# Fitting a nanobody to a ureidoglycine aminohydrolase cupin domain

A lysine in a pocket lined with tryptophans marks the binding site on this target, an (S)-ureidoglycine aminohydrolase cupin domain-containing protein from Pseudomonadota. The binder is a nanobody of 121 residues.

Target sequence: MPALHLLADRCQPTDQYRLPAEKRLEGDPLQSLWLDYEDGSGVFAVGHWHSEVGKWRVNYTEEEYCQILEGVSLVTDDQGHATRLGPGSSFVVPRGFQGTWEVLEPTLKRFVVYEAKGG

Starting nanobody: QVQLQESGGGLVQPGGSLRLSCAASGFTVGNHRMSWVRQAPGEGREWVSSIARGTDTTYYADSVKGRFTIARDNVKNTLYLLMDSLKSDDTAVYYCARTRKTNSGYALGYWGQGTQVTVSS

Computed backbone of the complex, before any changes:
């Protein structure tokens, strides 16, 4: 019988990593992930993510809901439209989104992702 | 509970071969992007190879291309790394990992305790 899953405090990241060189545009920002919940199929996940200042290419194969908790980021689509995101911003990055993610001030976000097979 | 258990490491001479295995329980390996990473003493973690979820598309670090092969057996729920033409630089603890894509790369969601590969003349 499944139980309610409360999101944990951010004590230890599930993982910390750096950007792949081929996607990195500026800096070498440390990434931190707290993977708070995954369903049994791997399609659905919830967590927190933090990045130092930097910039990289993104190509979304997933749908992602985001809420920025700390910091400032600038997300630019493939048409050049830039959106500035700060604490309290809530948004969806839809599947197929291509562009860049730039962290202007170290950014913490809460996320929910859905990604069918192929990811 | 998700568990990953690596095996098949050992001592081998340069030019030799090994096959690493990773037995998975608590999930189906075909439903997730699976990866091999390695860590030598005093060095950072190095990504070695990945196989995509839902397909058999494979990816390799430049340092191992043409020498290593990642494979998945969904019936046995097991991930493999076939290592040929081993070099001393391949000496490391090798970890099998279930990885999660993020907006900035791939993170390890789960990994095992590792298996030691030592290439020594």
């Amino acid at each position: 019988m499944p139980a309610l899953h409360l999101l944990a405090d951010r004590c230890q990241p599930t993982d910390q990593y750096r950007l792949p060189a081929e996607k990195r545009l500026e800096g070498d920002p440390l990434q931190s992930l707290w993977l708070d919940y995954e369903d049994g199929s791997g399609v659905f996940a919830v967590g927190h993510w933090h990045s130092e200042v930097g910039k990289w290419r993104v190509n979304y194969t997933e749908e992602e809901y985001c809420q920025i908790l700390e910091g400032v980021s600038l997300v630019t689509d493939d048409q050049g439209h830039a959106t500035r995101l700060g604490p309290g911003s809530s948004f969806v990055v839809p599947r197929g989104f291509q562009g860049t993610w730039e962290v202007l001030e170290p950014t913490l976000k809460r996320f929910v992702v859905y990604e069918a097979k192929g990811g | 509970q998700v568990q990953l258990q690596e095996s098949g490491g050992g001592l081998v001479q340069p030019g030799g071969s090994l096959r690493l295995s990773c037995a998975a329980s608590g999930f189906t390996v075909g439903n997730h992007r699976m990866s091999w990473v390695r860590q030598a003493p005093g060095e950072g973690r190095e990504w070695v190879s990945s196989i995509a979820r839902g397909t058999d598309t494979t990816y390799y670090a430049d340092s191992v291309k043409g020498r290593f092969t990642i494979a998945r057996d969904n019936v046995k729920n097991t991930l493999y790394l076939l290592m040929d033409s081993l070099k001393s630089d391949d000496t490391a603890v090798y970890y099998c990992a279930r990885t999660r894509k993020t907006n900035s790369g791939y993170a390890l969601g789960y990994w095992g305790q590792g298996t030691q590969v030592t290439v020594s003349s």

All structures and outcomes here are computed, and none is measured in the laboratory. Numbering runs sequentially along each chain and follows no antibody scheme.

In the starting model, the nanobody's third binding loop, CDR3, places Asn103 against that lysine, target Lys109. Around it, binder Arg98 and Arg100 form salt bridges with target Glu38, binder Lys101 with target Glu62, and framework Arg45 with target Asp15.

Each trial makes one replacement in the baseline, the best design so far. Only a predicted improvement is carried forward.

## Trial 1: asparagine 103 to valine

Relative to the baseline, changing asparagine 103 to valine is predicted to strongly disfavor complex formation. Asparagine hydrogen-bonds to target Lys109 and nestles against Trp49, Tyr60 and Trp101. Valine's branched side chain cannot make that bond, a plausible cost, although the variant yields no reliable pose to inspect.

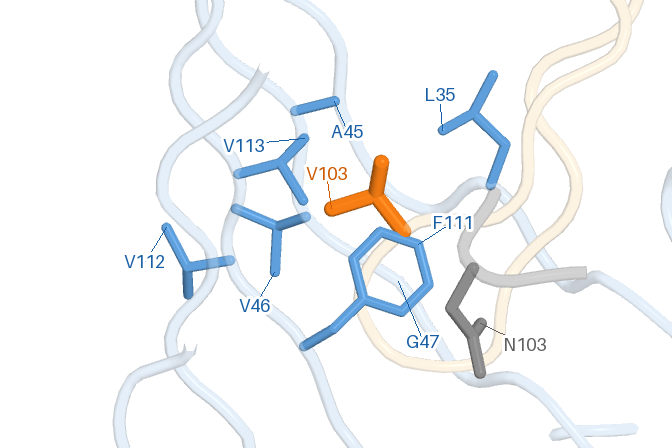
Asparagine 103 (gray) to valine (orange), overlaid on the earlier pose, with target residues including Leu35, Phe111 and Val113 in blue. Only one of the repeated predictions is pictured each time, with dashes for its possible hydrogen bonds; only those that persist from model to model count as bonds in the text.

## Trial 2: alanine 107 to leucine

If alanine 107 is changed to leucine, predicted binding weakens sharply. This CDR3 alanine rests against target Asp15, Tyr17 and Leu33. The variant cannot be placed with confidence, so crowding by the longer side chain is only an inference.

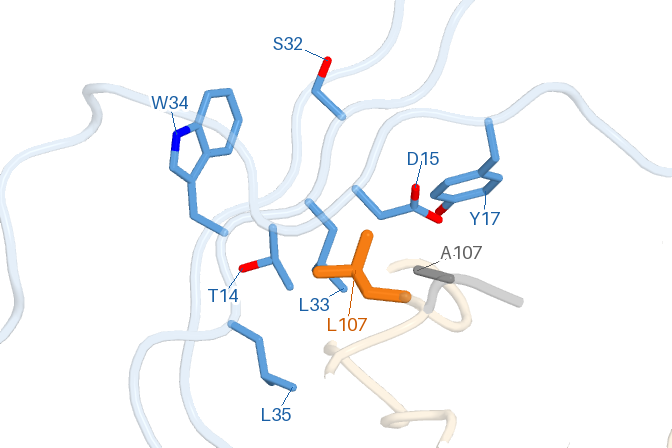
Alanine 107 to leucine, overlaid on the earlier pose beside target Asp15, Tyr17 and Leu33.

## Trial 3: asparagine 103 to aspartate

With asparagine 103 changed to aspartate, the nanobody is expected to associate far less readily than the baseline. Aspartate keeps the shape and could in principle pair with target Lys109, yet no dependable pose emerges. Burying a charge among aromatic rings, and giving up the amide's hydrogen-bond donor, may cost more than that pairing returns.

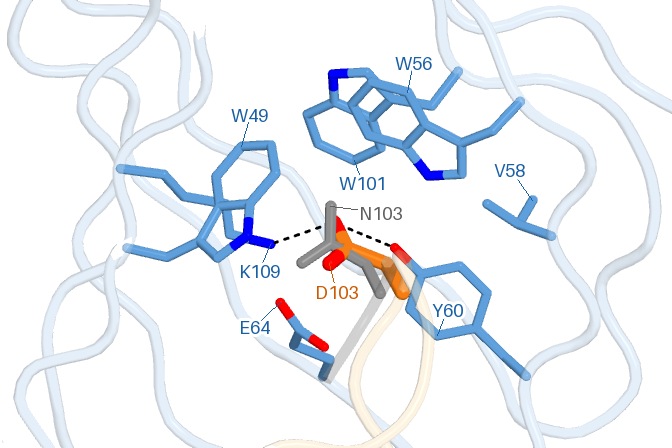
Asparagine 103 to aspartate, with target Trp49, Glu64 and Lys109.

## Trial 4: threonine 102 to phenylalanine

The threonine 102 to phenylalanine variant is modelled as a much weaker binder. In CDR3, threonine hydrogen-bonds to target Tyr17 and lies against both Tyr17 and Leu33. Phenylalanine removes the hydroxyl and adds bulk. Either could matter, but the variant's placement is too uncertain to tell.

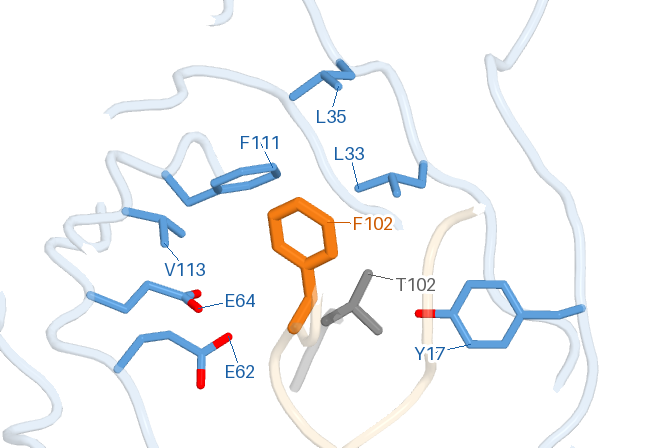
Threonine 102 to phenylalanine, with target Tyr17, Leu33 and Phe111.

## Trial 5: arginine 33 to tryptophan

The binder with arginine 33 changed to tryptophan outperforms the baseline in the prediction. This CDR1 arginine only grazes target Gly119, whereas tryptophan lies against target Thr61 and Glu115 and hydrogen-bonds to the latter. Its broad ring system, which carries a donor, seems to put an underused position to work.

Elsewhere, binder Asn31 gains a hydrogen bond to target Lys117 and framework Trp47 meets target Pro20, while binder Arg53 loses a backbone bond to target Gly118. Trp33 joins the baseline.

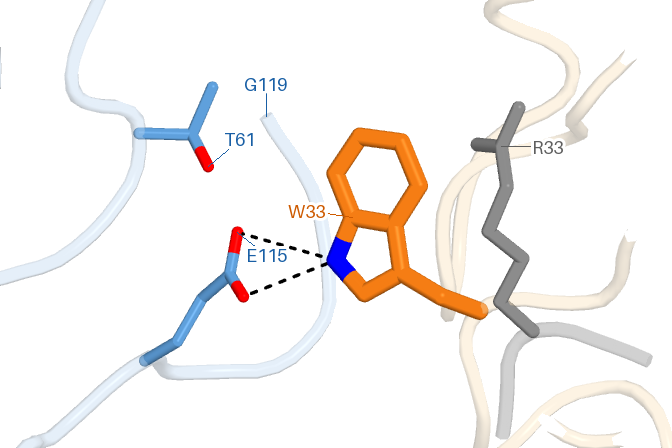
Arginine 33 to tryptophan, with target Thr61, Glu115 and Gly119.

## Trial 6: leucine 108 to histidine

Against the new baseline, changing leucine 108 to histidine is predicted to disfavor the complex. Both residues hydrogen-bond to target Asp15 through the CDR3 backbone, so the local contact does not explain the decline. The effect may be indirect, since binder Trp33 and Trp47 lose their contacts with target Thr61 and Pro20, respectively.

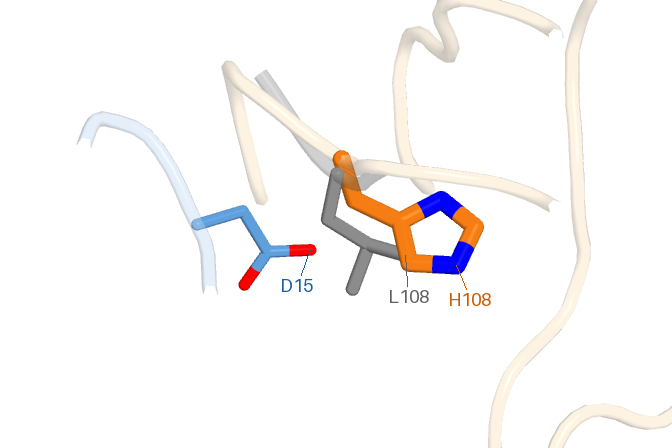
Leucine 108 to histidine, beside target Asp15.

## Trial 7: tryptophan 33 to phenylalanine

If tryptophan 33 is changed to phenylalanine, binding is expected to weaken. The smaller ring still touches target Glu115, but it cannot donate the hydrogen bond and no longer reaches Thr61. Aromatic character alone apparently does not supply all that tryptophan offers.

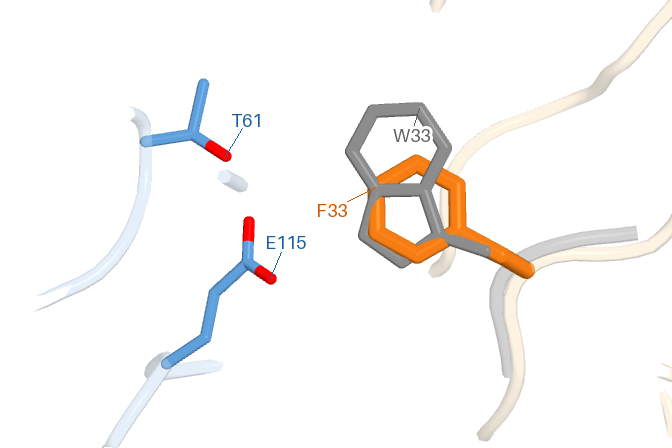
Tryptophan 33 to phenylalanine, with target Thr61 and Glu115.

## Trial 8: histidine 32 to phenylalanine

With histidine 32 changed to phenylalanine, the nanobody is predicted to associate more readily than the baseline. The CDR1 histidine merely brushes target Ser41 and Gly42, while phenylalanine settles against Glu38 and Gly42. The larger, nonpolar ring probably covers this surface better, even though binder Arg100 loses its hydrogen bond to the target's Gly42 backbone. Phe32 is carried forward with Trp33.

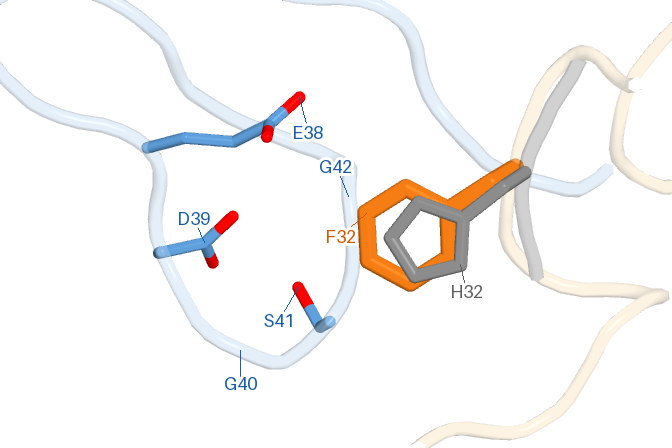
Histidine 32 to phenylalanine, with target Glu38, Ser41 and Gly42.

## Trial 9: serine 104 to alanine

The serine 104 to alanine variant is computed to be a weaker binder. This CDR3 serine hydrogen-bonds to target Tyr17, Gln31 and Trp49. Alanine fits against target Leu19, Gln31, Trp49 and Trp56 but makes none of those bonds. Because the two residues differ by only a hydroxyl, that group is the likely source of serine's advantage.

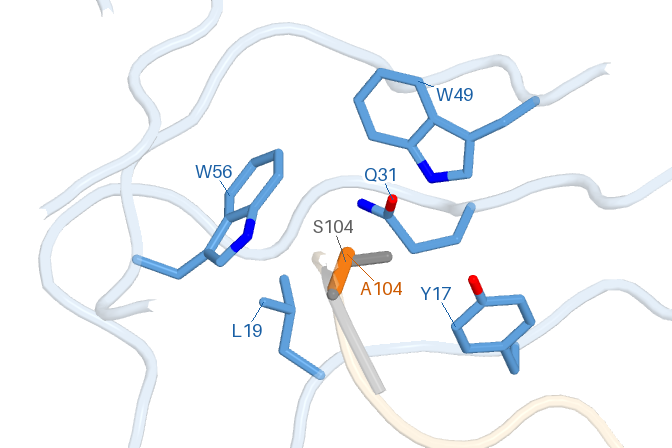
Serine 104 to alanine, with target Tyr17, Gln31 and Trp49.

## Trial 10: alanine 107 to phenylalanine

The binder with alanine 107 changed to phenylalanine falls far below the baseline in predicted binding. Alanine's methyl group sits against target Tyr17 and Leu33, where a ring may not fit. As with leucine, there is no trustworthy pose to confirm this.

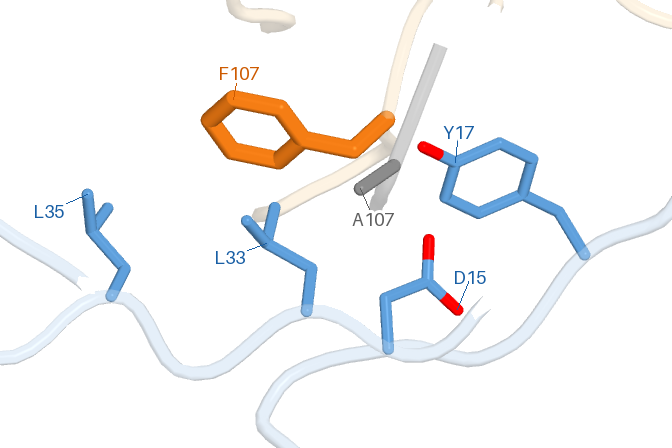
Alanine 107 to phenylalanine, with target Tyr17, Leu33 and Leu35.

## Trial 11: asparagine 103 to histidine

Relative to the baseline, changing asparagine 103 to histidine disfavors the modelled complex. Histidine keeps the hydrogen bonds to target Lys109 and Trp56 and adds contact with Val58, but lacks the bond that asparagine now makes to target Trp49. A polar, largely neutral ring may imitate the amide in part, which would explain a milder loss than with valine or aspartate.

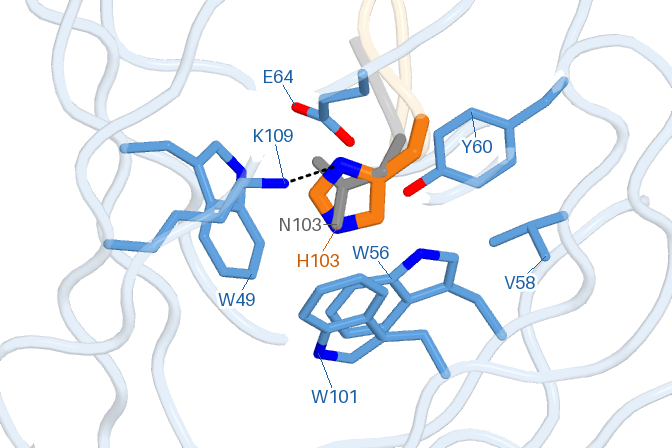
Asparagine 103 to histidine, with target Trp49, Trp56, Val58 and Lys109.

## Trial 12: tyrosine 106 to arginine

If tyrosine 106 is changed to arginine, predicted binding weakens. This CDR3 tyrosine only skims target Asp15 and Tyr17, and arginine scarcely reaches Tyr17, so direct contacts explain little. The cost may arise elsewhere: binder Trp33 loses its contact with target Thr61 and its hydrogen bond to Glu115, and binder Trp47 leaves target Pro20.

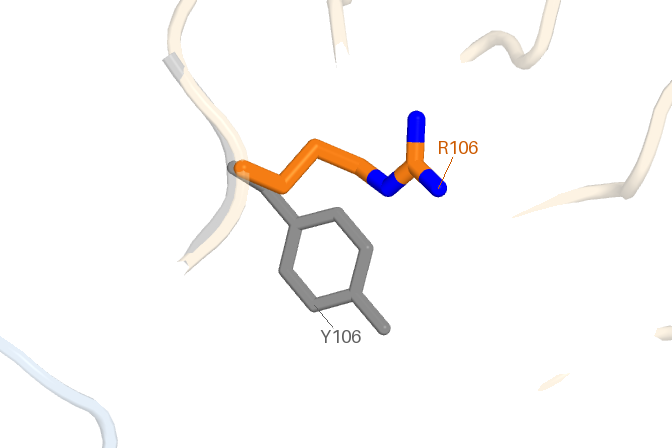
Tyrosine 106 to arginine, with no target residue near enough to be drawn.

## Trial 13: tyrosine 106 to tryptophan

With tyrosine 106 changed to tryptophan, the nanobody is expected to associate about as readily as the baseline. Tryptophan reaches target Pro20, but the added contact brings no clear benefit. The position seems to tolerate another aromatic ring, and Tyr106 stays.

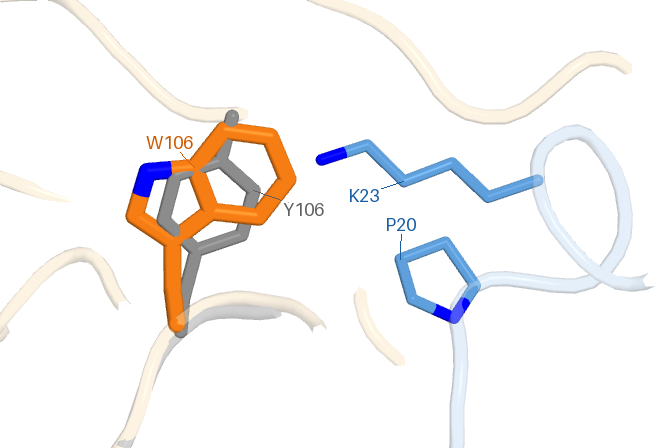
Tyrosine 106 to tryptophan, with target Pro20 and Lys23.

## Trial 14: threonine 102 to phenylalanine

On the baseline that now holds Phe32 and Trp33, threonine 102 to phenylalanine again gives a much weaker predicted binder. This time the ring can be located, among target Leu33, Trp49, Glu64, Lys109, Phe111 and Val113, and the hydrogen bond to target Tyr17 is gone. Wider contact apparently cannot repay losing that bond and pressing a nonpolar ring against charged groups.

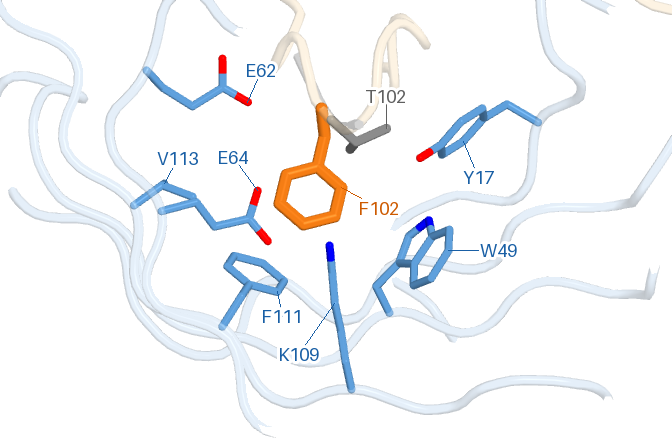
Threonine 102 to phenylalanine, with target Tyr17, Trp49, Glu64 and Lys109.

## Trial 15: glycine 109 to leucine

The binder with glycine 109 changed to leucine is predicted to outperform the baseline. Lacking a side chain, this CDR3 glycine makes only glancing contact with target Thr14. Leucine reaches target Leu35, and burying the two nonpolar surfaces together probably accounts for the gain. Binder Phe32 also meets target Ser41, and binder Arg100 regains its bond to the target's Gly42 backbone. Leu109 enters the baseline.

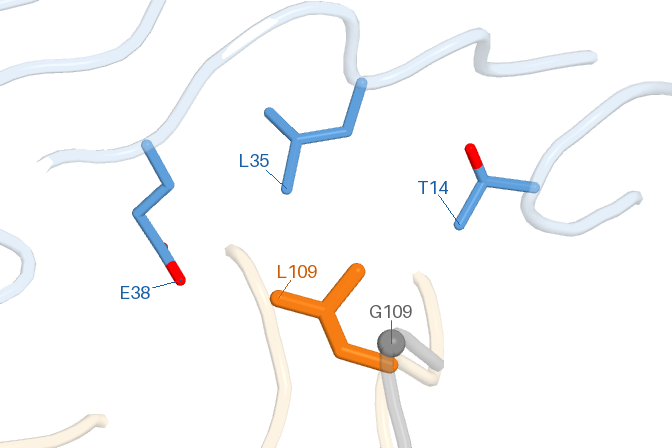
Glycine 109 to leucine, with target Thr14, Leu35 and Glu38.

## Trial 16: alanine 107 to phenylalanine

With binder Leu109 in place, changing alanine 107 to phenylalanine is still predicted to strongly disfavor the complex. The ring lies against target Thr14, Asp15, Leu33 and Leu35 but gives up alanine's contact with Tyr17. Binder Arg100 also parts from target Leu33, and binder Phe32 from target Gly42, suggesting that making room for the ring disturbs the wider fit.

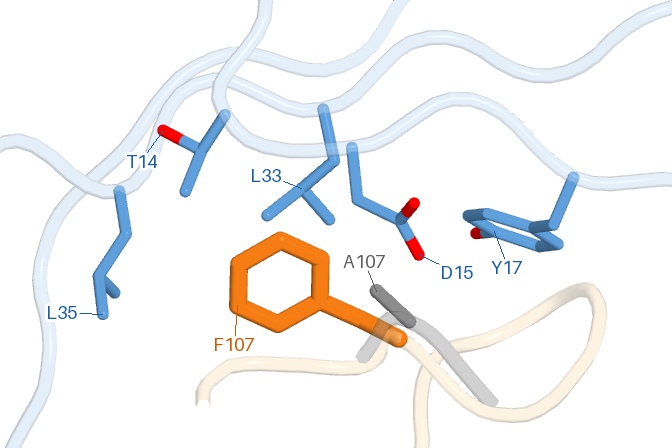
Alanine 107 to phenylalanine, with target Thr14, Asp15, Tyr17, Leu33 and Leu35.

## Trial 17: asparagine 103 to tyrosine

If asparagine 103 is changed to tyrosine, computed binding weakens greatly. Tyrosine touches more of the pocket and still hydrogen-bonds to target Lys109, but the bonds to target Trp49 and Trp56 disappear. Neighboring binder Thr102 also loses contact with target Leu33, so the long side chain may be shifting the loop.

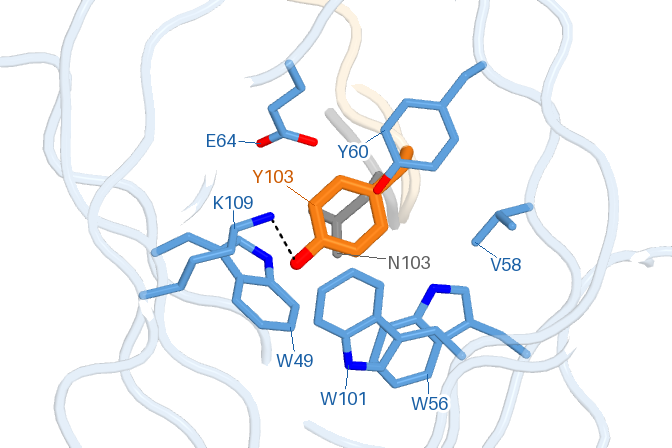
Asparagine 103 to tyrosine, with target Trp49, Trp56, Glu64 and Lys109.

## Trial 18: lysine 101 to tyrosine

With lysine 101 changed to tyrosine, the nanobody is predicted to associate less readily than the baseline. Tyrosine keeps this CDR3 position's hydrogen bond to the target's Asn59 backbone and adds one to target Lys23, but forfeits the salt bridge with Glu62. Binder Asn103 also loses packing against target Trp49 and Trp101. The charge pair may help seat the loop.

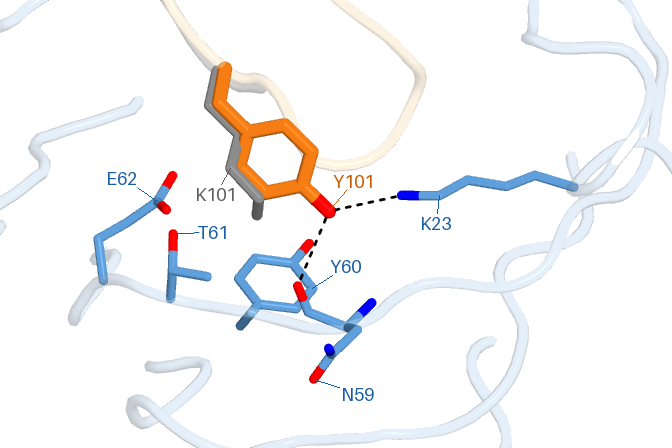
Lysine 101 to tyrosine, with target Lys23, Asn59 and Glu62.

## Trial 19: serine 104 to tryptophan

The serine 104 to tryptophan variant is modelled as a far weaker binder. Tryptophan retains contact with target Trp56 but loses serine's hydrogen bonds to Tyr17, Gln31 and Trp49, while binder Trp33, Arg53 and Thr102 also shed contacts. Alanine loses the same bonds at a smaller cost, which suggests that bulk adds a penalty of its own.

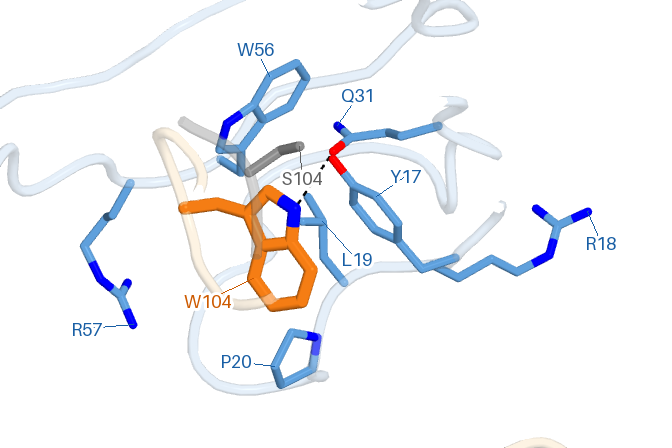
Serine 104 to tryptophan, with target Tyr17, Leu19, Gln31 and Trp56.

## The resulting design

The best design in the series comes from trial 15 and combines histidine 32 to phenylalanine, arginine 33 to tryptophan and glycine 109 to leucine. Its predicted binding is far better than that of the starting nanobody, and its interface is modelled with confidence.

Final nanobody: QVQLQESGGGLVQPGGSLRLSCAASGFTVGNFWMSWVRQAPGEGREWVSSIARGTDTTYYADSVKGRFTIARDNVKNTLYLLMDSLKSDDTAVYYCARTRKTNSGYALLYWGQGTQVTVSS

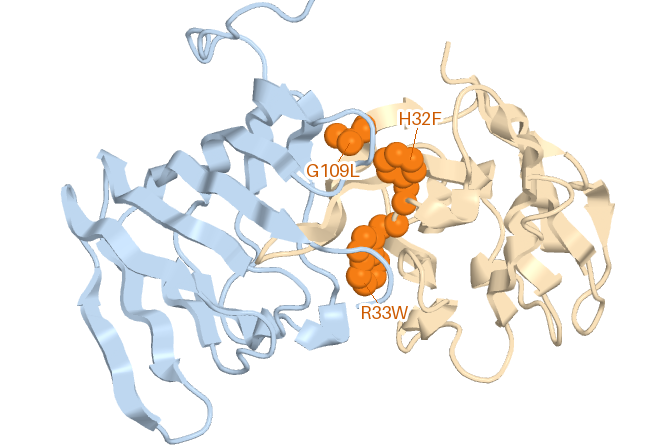
The whole final complex, with the target in pale blue, the binder in pale orange and binder side chains Phe32, Trp33 and Leu109 as orange spheres.

## What this target wants from a binder

At the center of the interface, the predictions favor compact, neutral, polar side chains. Binder Thr102, Asn103 and Ser104 together hydrogen-bond to target Tyr17, Gln31, Trp49, Trp56 and Lys109, and every replacement tried at these positions fares worse. Nearby, binder position 107 does best with alanine against target Tyr17 and Leu33.

Around this center, the models pair positive side chains with the target's acidic ones. Binder Lys101 is favored over tyrosine opposite target Glu62. Binder Arg45, Arg98 and Arg100 also keep their salt bridges, though no trial tests them.

The predicted gains come where the binder initially makes little contact. They favor phenylalanine at 32 against the target loop around Gly42, tryptophan at 33 with its hydrogen bond to target Glu115, and leucine at 109 against target Leu35. Binder position 106 accepts tyrosine or tryptophan better than arginine, and 108 prefers leucine to histidine.

Above all, the predictions argue against bulky side chains at binder positions 102, 103, 104 and 107, and against valine or aspartate at 103. In this pocket, they favor keeping the hydrogen bonds over covering more surface.